Designing a minibinder against an MmcQ/YjbR family protein

Our target was an MmcQ/YjbR family DNA-binding protein from Actinomycetota.

Target sequence: MRADLPEPPEQVLQRFGPLGVSVCDGPFGIFRWHWKNIFVIELTERSVRGIRDTRFFPFARRGSGRSFVIPYDAIVSVKLASHPSPFSAMKVLSVAYRDGADLREKSIATWVSRAESAYALIRGHVPQDA

Starting minibinder: MFKSLKELKKEAKKVLKYLKKNAKTKAKKKLAKSIKYTIKYLLFMWKQVEKYFPKGSPTRREYLQIISNDFKEVIGNQLKKFNKLQ

Backbone model:
């Protein structure tokens, strides 16, 4: 095994989507705008990333959300909540984070097992008493 | 793994038929409705993948595999819950 390799790119620990993923700026609700099936979510060693996957929607051009990166060090809280639709098999993973002087929130809705796995991973990387 | 929309529809139909026969209580009927919504969502996503990606595309195969895995995992978990519900 070579030990002289350059520092590797940030490792991706969990990846899911874009199918079965909805993303919303702020609190998630059935009457709020959200982006369905266009964000791949990657949980890395240092951050939560939302990456637009244009391969699935090659003609989507406007009104799309922007890719985002939320460092774990910027996360104030992470919460896992029931989906607001009573018939959904999804849960909502909500990430509150500092963006400069602003407090912002990203909500990620996906299948229960994935939402729970993502929640556990993020909790393990977020300072608990910050 | 499902090889076609026809195969996915066939499995979906089996689940829906089972739910209709066995949803006898209000609680089971409510969960059966949730399972039906999930099935409709997965069938819709399969159709969207086929619309946007040509046959033989590695990306198409990847996404159809994701939908197949999601169907098995999500519907499977919901059916377990349905069977245990009073």
């Amino acid at each position: 095994m070579r030990a002289d390799l350059p520092e590797p790119p940030e490792q991706v620990l969990q990846r899911f989507g874009p199918l079965g993923v909805s993303v919303c700026d702020g609190p998630f609700g059935i009457f709020r705008w959200h982006w369905k099936n266009i964000f791949v979510i990657e949980l890395t060693e240092r951050s939560v990333r939302g990456i637009r996957d244009t391969r699935f929607f090659p003609f989507a051009r406007r009104g799309s959300g922007r890719s985002f990166v939320i460092p774990y060090d910027a996360i104030v809280s992470v919460k896992l909540a029931s989906h607001p639709s009573p018939f959904s098999a999804m849960k909502v993973l909500s990430v509150a984070y500092r963006d400069g002087a602003d407090l912002r929130e990203k909500s990620i809705a996906t299948w229960v097992s994935r939402a729970e796995s993502a929640y556990a991973l993020i909790r393990g990387h977020v300072p608990q008493d910050a | 793994m499902f090889k076609s929309l026809k195969e996915l529809k066939k499995e979906a139909k089996k689940v829906l038929k089972y739910l209709k026969k066995n949803a006898k209580t209000k609680a089971k009927k409510k969960l059966a409705k949730s399972i039906k919504y999930t099935i409709k969502y997965l069938l819709f996503m399969w159709k969207q993948v086929e619309k946007y990606f040509p046959k033989g595309s590695p990306t198409r195969r990847e996404y159809l595999q994701i939908i197949s895995n999601d169907f098995k995992e999500v519907i499977g978990n919901q059916l377990k819950k349905f069977n245990k519900l009073q």

Every structure and binding effect here was predicted by computation, not measured in a laboratory.

In the first trial, the binder mutations L42F and F53Q were predicted to enhance affinity over the starting design. In helix 2, L42 had only grazed target W111, whereas the larger, aromatic F42 packed against it. In the loop, Q53 exchanged packing on target R55 and F56 for a hydrogen bond to the R55 backbone. Either could have helped, and both entered the current lead.

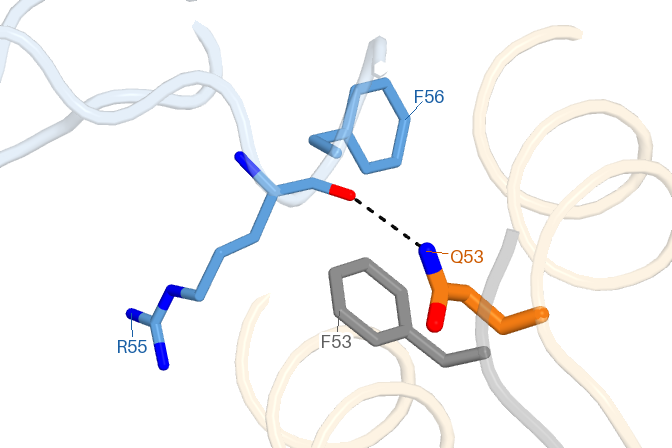
F53Q beside target R55 and F56, with the old side chain gray, the new one orange and target residues blue. These views use one predicted model apiece and draw its polar contacts as dashes; only those that persist from model to model count as bonds in the text.

Q48M with T59S was binding-neutral in the prediction. Methionine lay against target F57 as glutamine had, and position 59, in helix 3, still hardly reached target R55. We kept the current lead.

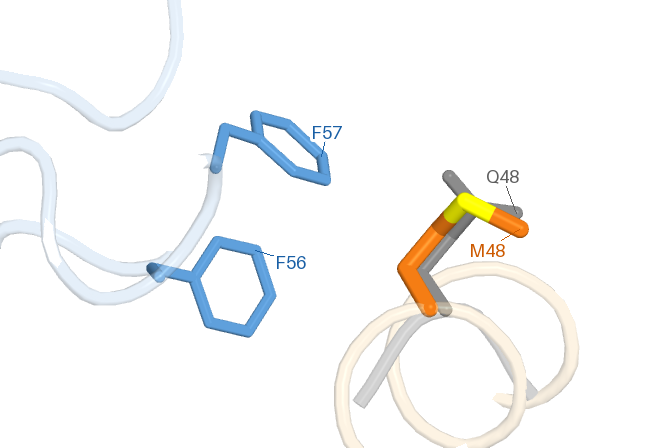
Q48M with target F56 and F57.

Next we evaluated Y37W, D70E, E73D and N77S, and this binder was predicted to bind more weakly. Position 37 shifted from target F87 to S88, M90 and W111. E70 preserved the salt bridge to target R114, but the shorter D73 lost its own, a possible cost. Position 77 stayed marginal.

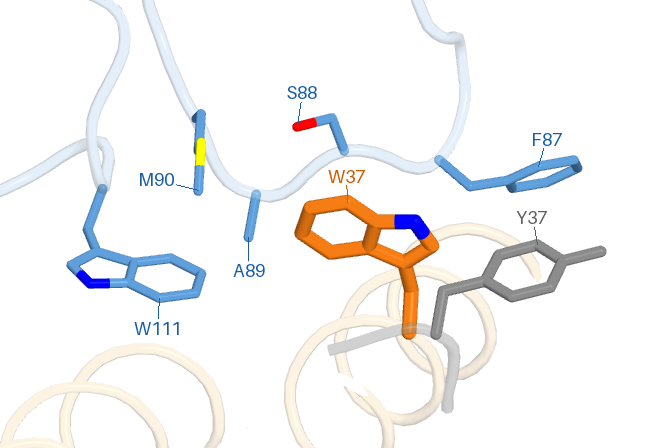
Y37W with target F87, S88, A89, M90 and W111.

For Y41E with M45D, the computed outlook was likely positive. That is surprising, because E41 gave up tyrosine's packing on target W111 and its hydrogen bonds to target N37 and the G20 backbone. D45 packed on target L19 and F56, where methionine had met F56 and F57. These contacts did not explain the gain, but we carried both forward.

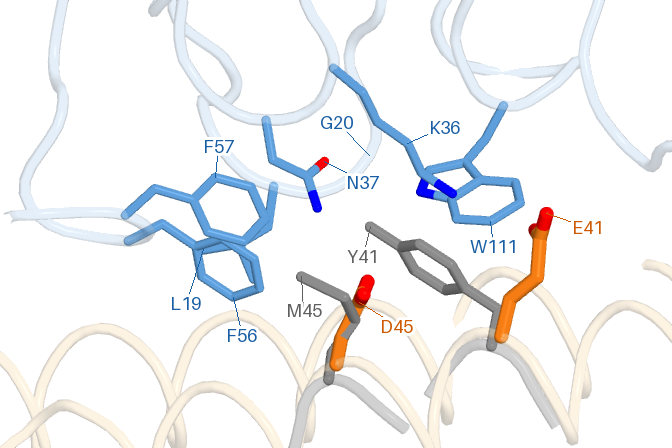
M45D and Y41E with target L19, G20, K36, N37, F56, F57 and W111.

F42M with I66L was predicted to reduce affinity sharply against the current lead, and no reliable complex emerged. F42 had rested on target W111 and I66 on target L19. Both replacements were hydrophobic, so shape may have mattered.

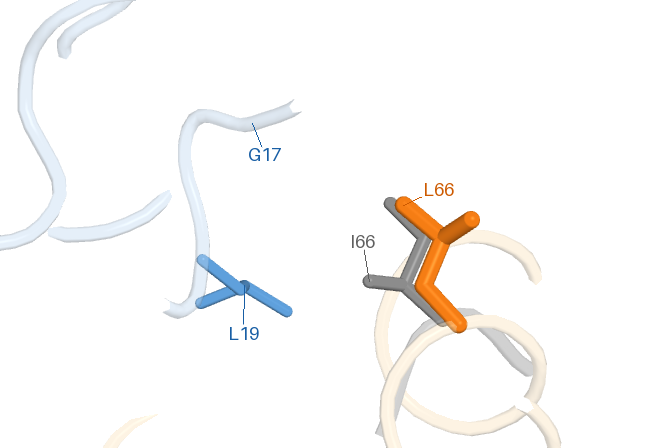
I66L with target G17 and L19.

Together, F42Y, Q48F, Y63W and Q78K were a large predicted loss, again without a trustworthy pose. Binder Y63 had packed against target P18, L19, R55 and F56 and hydrogen-bonded to D53 and R55. Tryptophan is bulkier and lacks that hydroxyl, although the other mutations could also have been responsible.

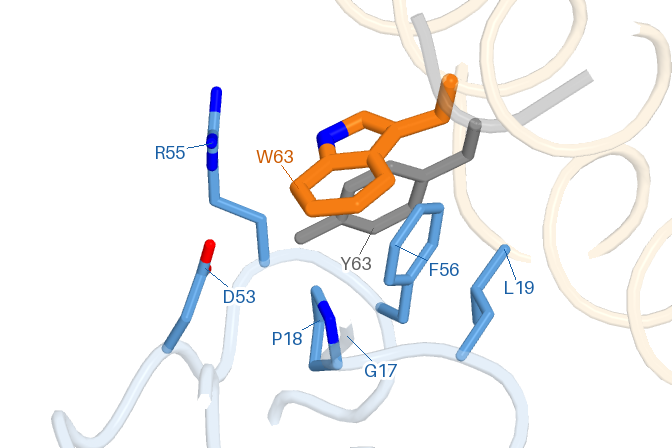
Y63W with target G17, P18, L19, D53, R55 and F56.

We then evaluated Q53R with I67L, which was modelled as binding much more weakly. R53 kept the hydrogen bond to the target R55 backbone and L67 still touched target L19, while binder Q48 left target F56. Placing arginine against arginine might have been unfavorable, but the contacts hardly explained so large a drop.

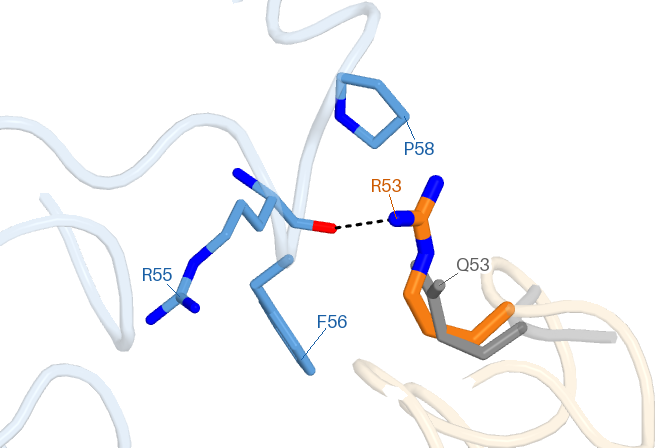
Q53R with target R55, F56 and P58.

The predicted outlook for Y37W with V74I was strongly negative, and the binder could not be placed with confidence. Y37 had covered target F87, and V74 target W111. W37 had allowed a pose earlier, on a different background, which cast some suspicion on the larger side chain at 74.

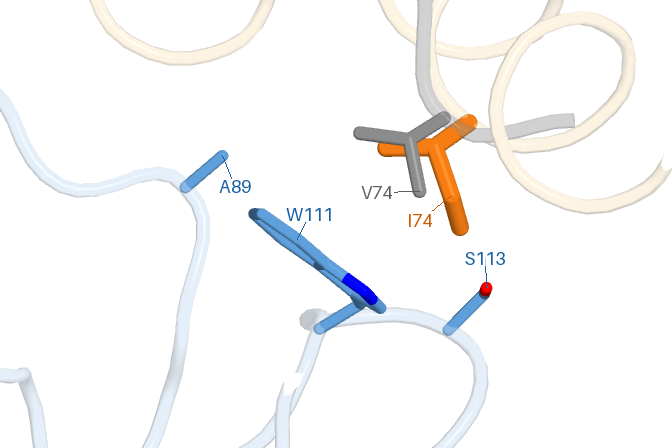
V74I with target A89, W111 and S113.

Y37K alone was predicted to enhance affinity. Unlike tyrosine, the lysine made no lasting target contact. Instead, binder K30 and L31 took up packing on target F87 as K33 left it, and binder D70 hydrogen-bonded to target W111, though salt bridges to target R55 and R114 were lost. Perhaps removing the ring let helix 2 settle better. This became the current lead.

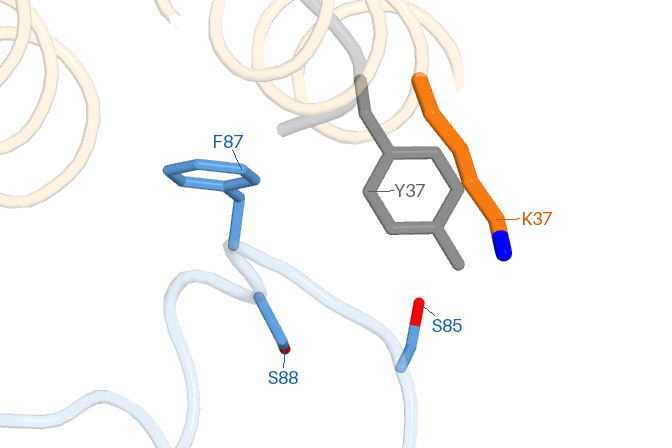
Y37K with target S85, F87 and S88.

F71Y with Q78E was a computed loss for binding. Neither residue at 71 steadily engaged the target. E78 still packed on target A89 but lost glutamine's hydrogen bond to the F87 backbone, plausibly because a carboxylate cannot donate one.

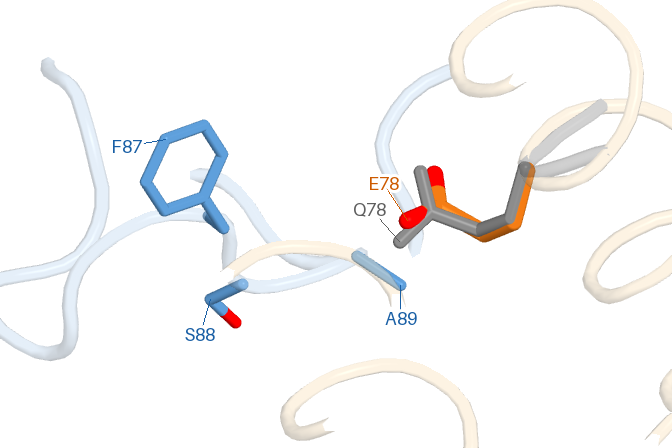
Q78E with target F87, S88 and A89.

We evaluated V74Y by itself, and it was predicted to bind far more weakly, with no dependable pose. Valine had fitted against target W111, and the likely reading is that a tyrosine ring had no room there.

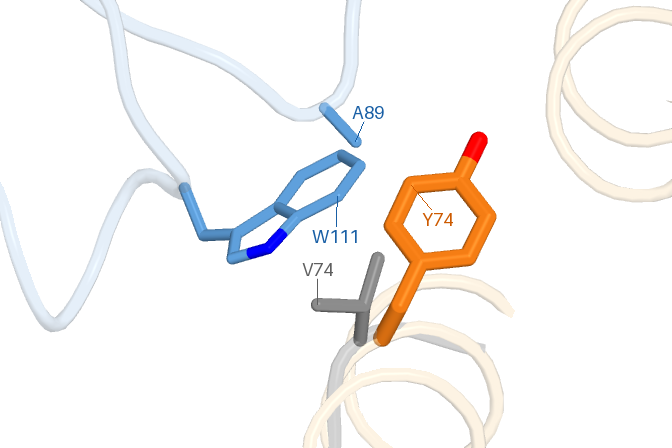
V74Y laid onto the earlier design's pose, with target A89 and W111.

For L31K, E41Y, Q48L and T59V, the modelled outlook was strongly negative. Y41 packed broadly on target G20, K36, M90 and W111, and L48 reached target F57 as well as F56. However, K31 abandoned target F87, and V59, lacking threonine's hydroxyl, lost its hydrogen bond to target R55. Those losses may have outweighed the added packing.

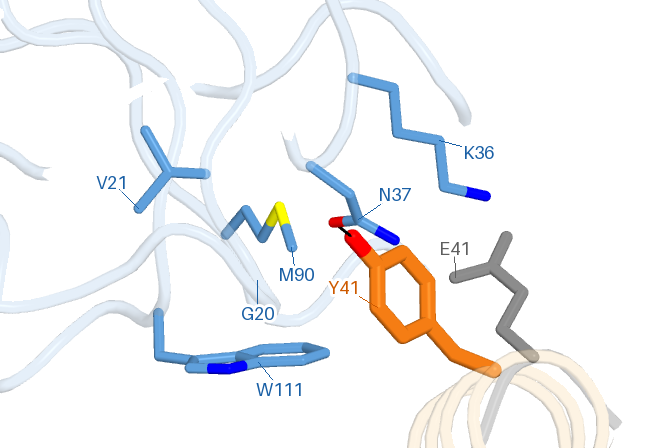
E41Y with target G20, V21, K36, N37, M90 and W111.

K37N, Q53N, T59Q and K81M, compared with the current lead, were predicted to reduce affinity. Positions 37 and 81 still made little or no contact. The shorter N53 and the longer Q59 both lost hydrogen bonds to target R55, suggesting that reach mattered as well as polarity.

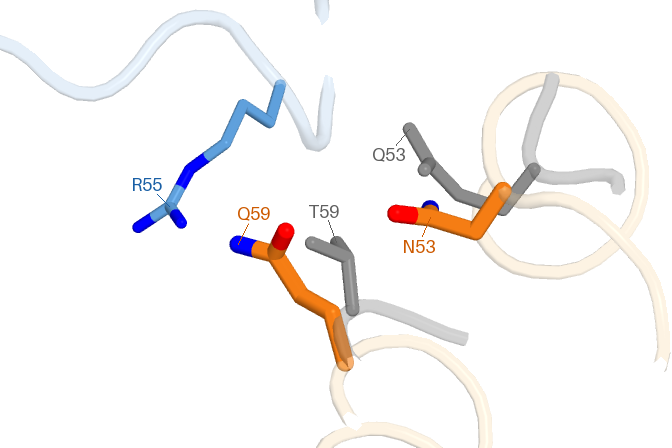
T59Q and Q53N with target R55.

L31V, S34D, Y52H and E62D were a large predicted loss and gave no credible pose. Binder L31 and S34 had held target F87, with serine hydrogen-bonding to its backbone, and Y52 had covered target P58 and F59. E62 had scarcely met target R55. Less hydrophobic surface, or a charge beside F87, could have been the cause.

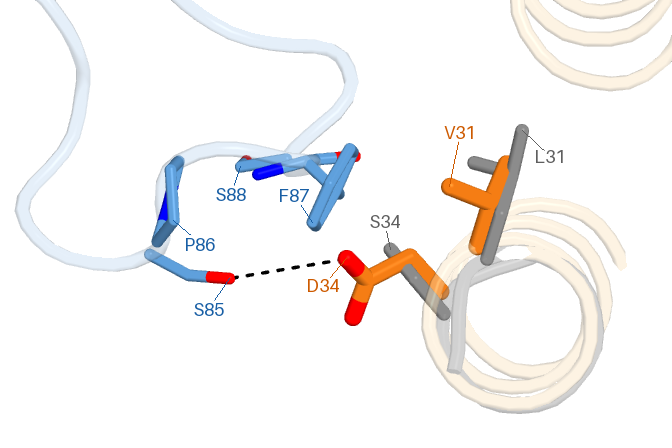
S34D and L31V with target S85, P86, F87 and S88.

We next evaluated K33I, E41Y, I66T and F71Y, and this binder was predicted to bind more strongly. Where E41 had only brushed target K36, tyrosine packed on G20, K36, M90 and W111. T66 kept the contact with target L19, while 33 and 71 stayed out of steady contact. Salt bridges also appeared from binder D45 to target K36 and binder E62 to target R55, although some hydrogen bonds disappeared. No mutation could take sole credit, and all four entered the current lead.

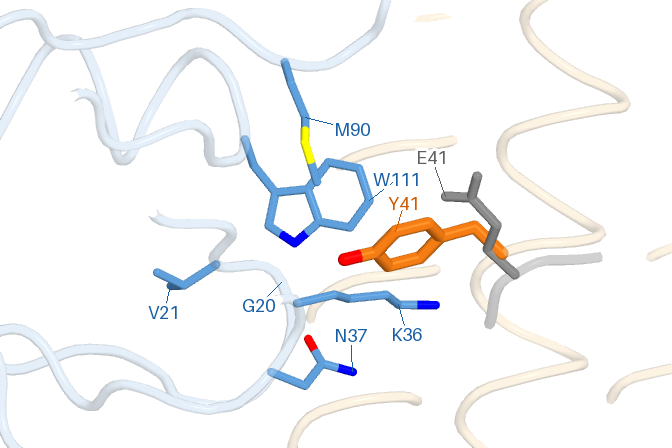
E41Y with target G20, V21, K36, N37, M90 and W111.

The computed outlook for L31K, D45M, Q48L and Y52N was strongly negative. K31 again let go of target F87. M45 packed on target L19, F56 and F57 but forfeited aspartate's salt bridge to target K36 and hydrogen bond to target N37. L48 moved from target F56 to F57, and the small N52 gave up most contact with target P58 and F59. Several anchors had apparently weakened at once.

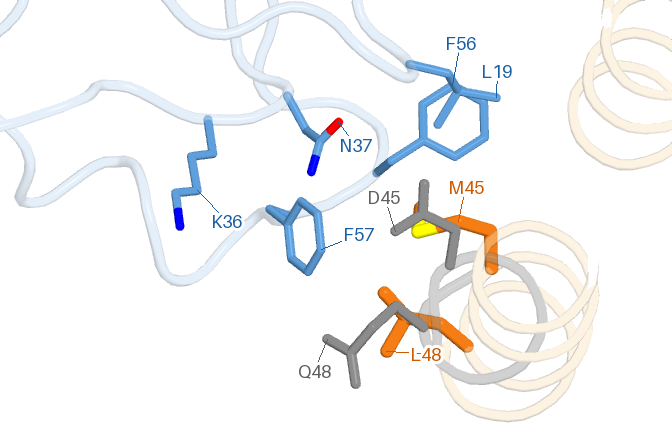
D45M and Q48L with target L19, K36, N37, F56 and F57.

K30Y, L31H, V49F and E73L were predicted to reduce affinity greatly. Y30 stayed on target F87, but H31 did not, and L73 lost the hydrogen bond to target S113. F49 reached target F57 as well as F56, while binder D45 lost its contacts with target K36 and F56, perhaps through crowding.

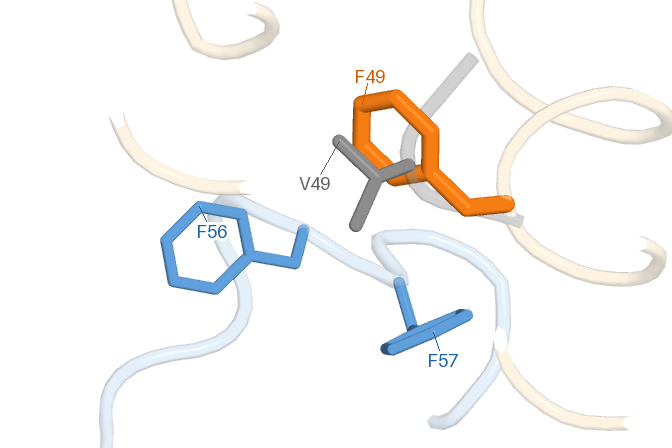
V49F with target F56 and F57.

The best design overall therefore came from the fifteenth trial. It carried K33I, Y37K, L42F, M45D, F53Q, I66T and F71Y, with Y41 restored. Its interface was modelled confidently, and its predicted binding was far better than the start's.

Final sequence: MFKSLKELKKEAKKVLKYLKKNAKTKAKKKLAISIKKTIKYFLFDWKQVEKYQPKGSPTRREYLQTISNDYKEVIGNQLKKFNKLQ

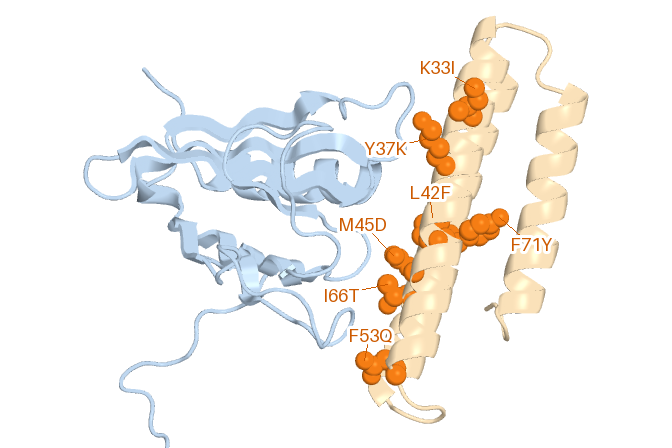
The final complex, with the target pale blue, the binder pale orange and side chains that differ from the start as orange spheres.

So what does this target want? The predictions favored close hydrophobic packing on its exposed aromatic residues. Target W111 was held by binder T38, Y41, F42 and a compact V74. Target F87 was held chiefly by binder K30, L31 and the small, hydrogen-bonding S34. Around target L19 and F56 to F59, the favored design used binder Q48, V49, Y52, Y63, T66 and I67.

The predictions also favored polar partners of the right length: binder D45 for target K36 and N37, binder Q53, T59 and E62 for target R55, and binder D70 and E73 for target R114 and S113.

Only two preferences were isolated: lysine over tyrosine at binder position 37, and valine over tyrosine at 74. More tentatively, the predictions argued against replacing binder L31, shrinking Y52, or trading polar anchors for extra hydrophobic contact.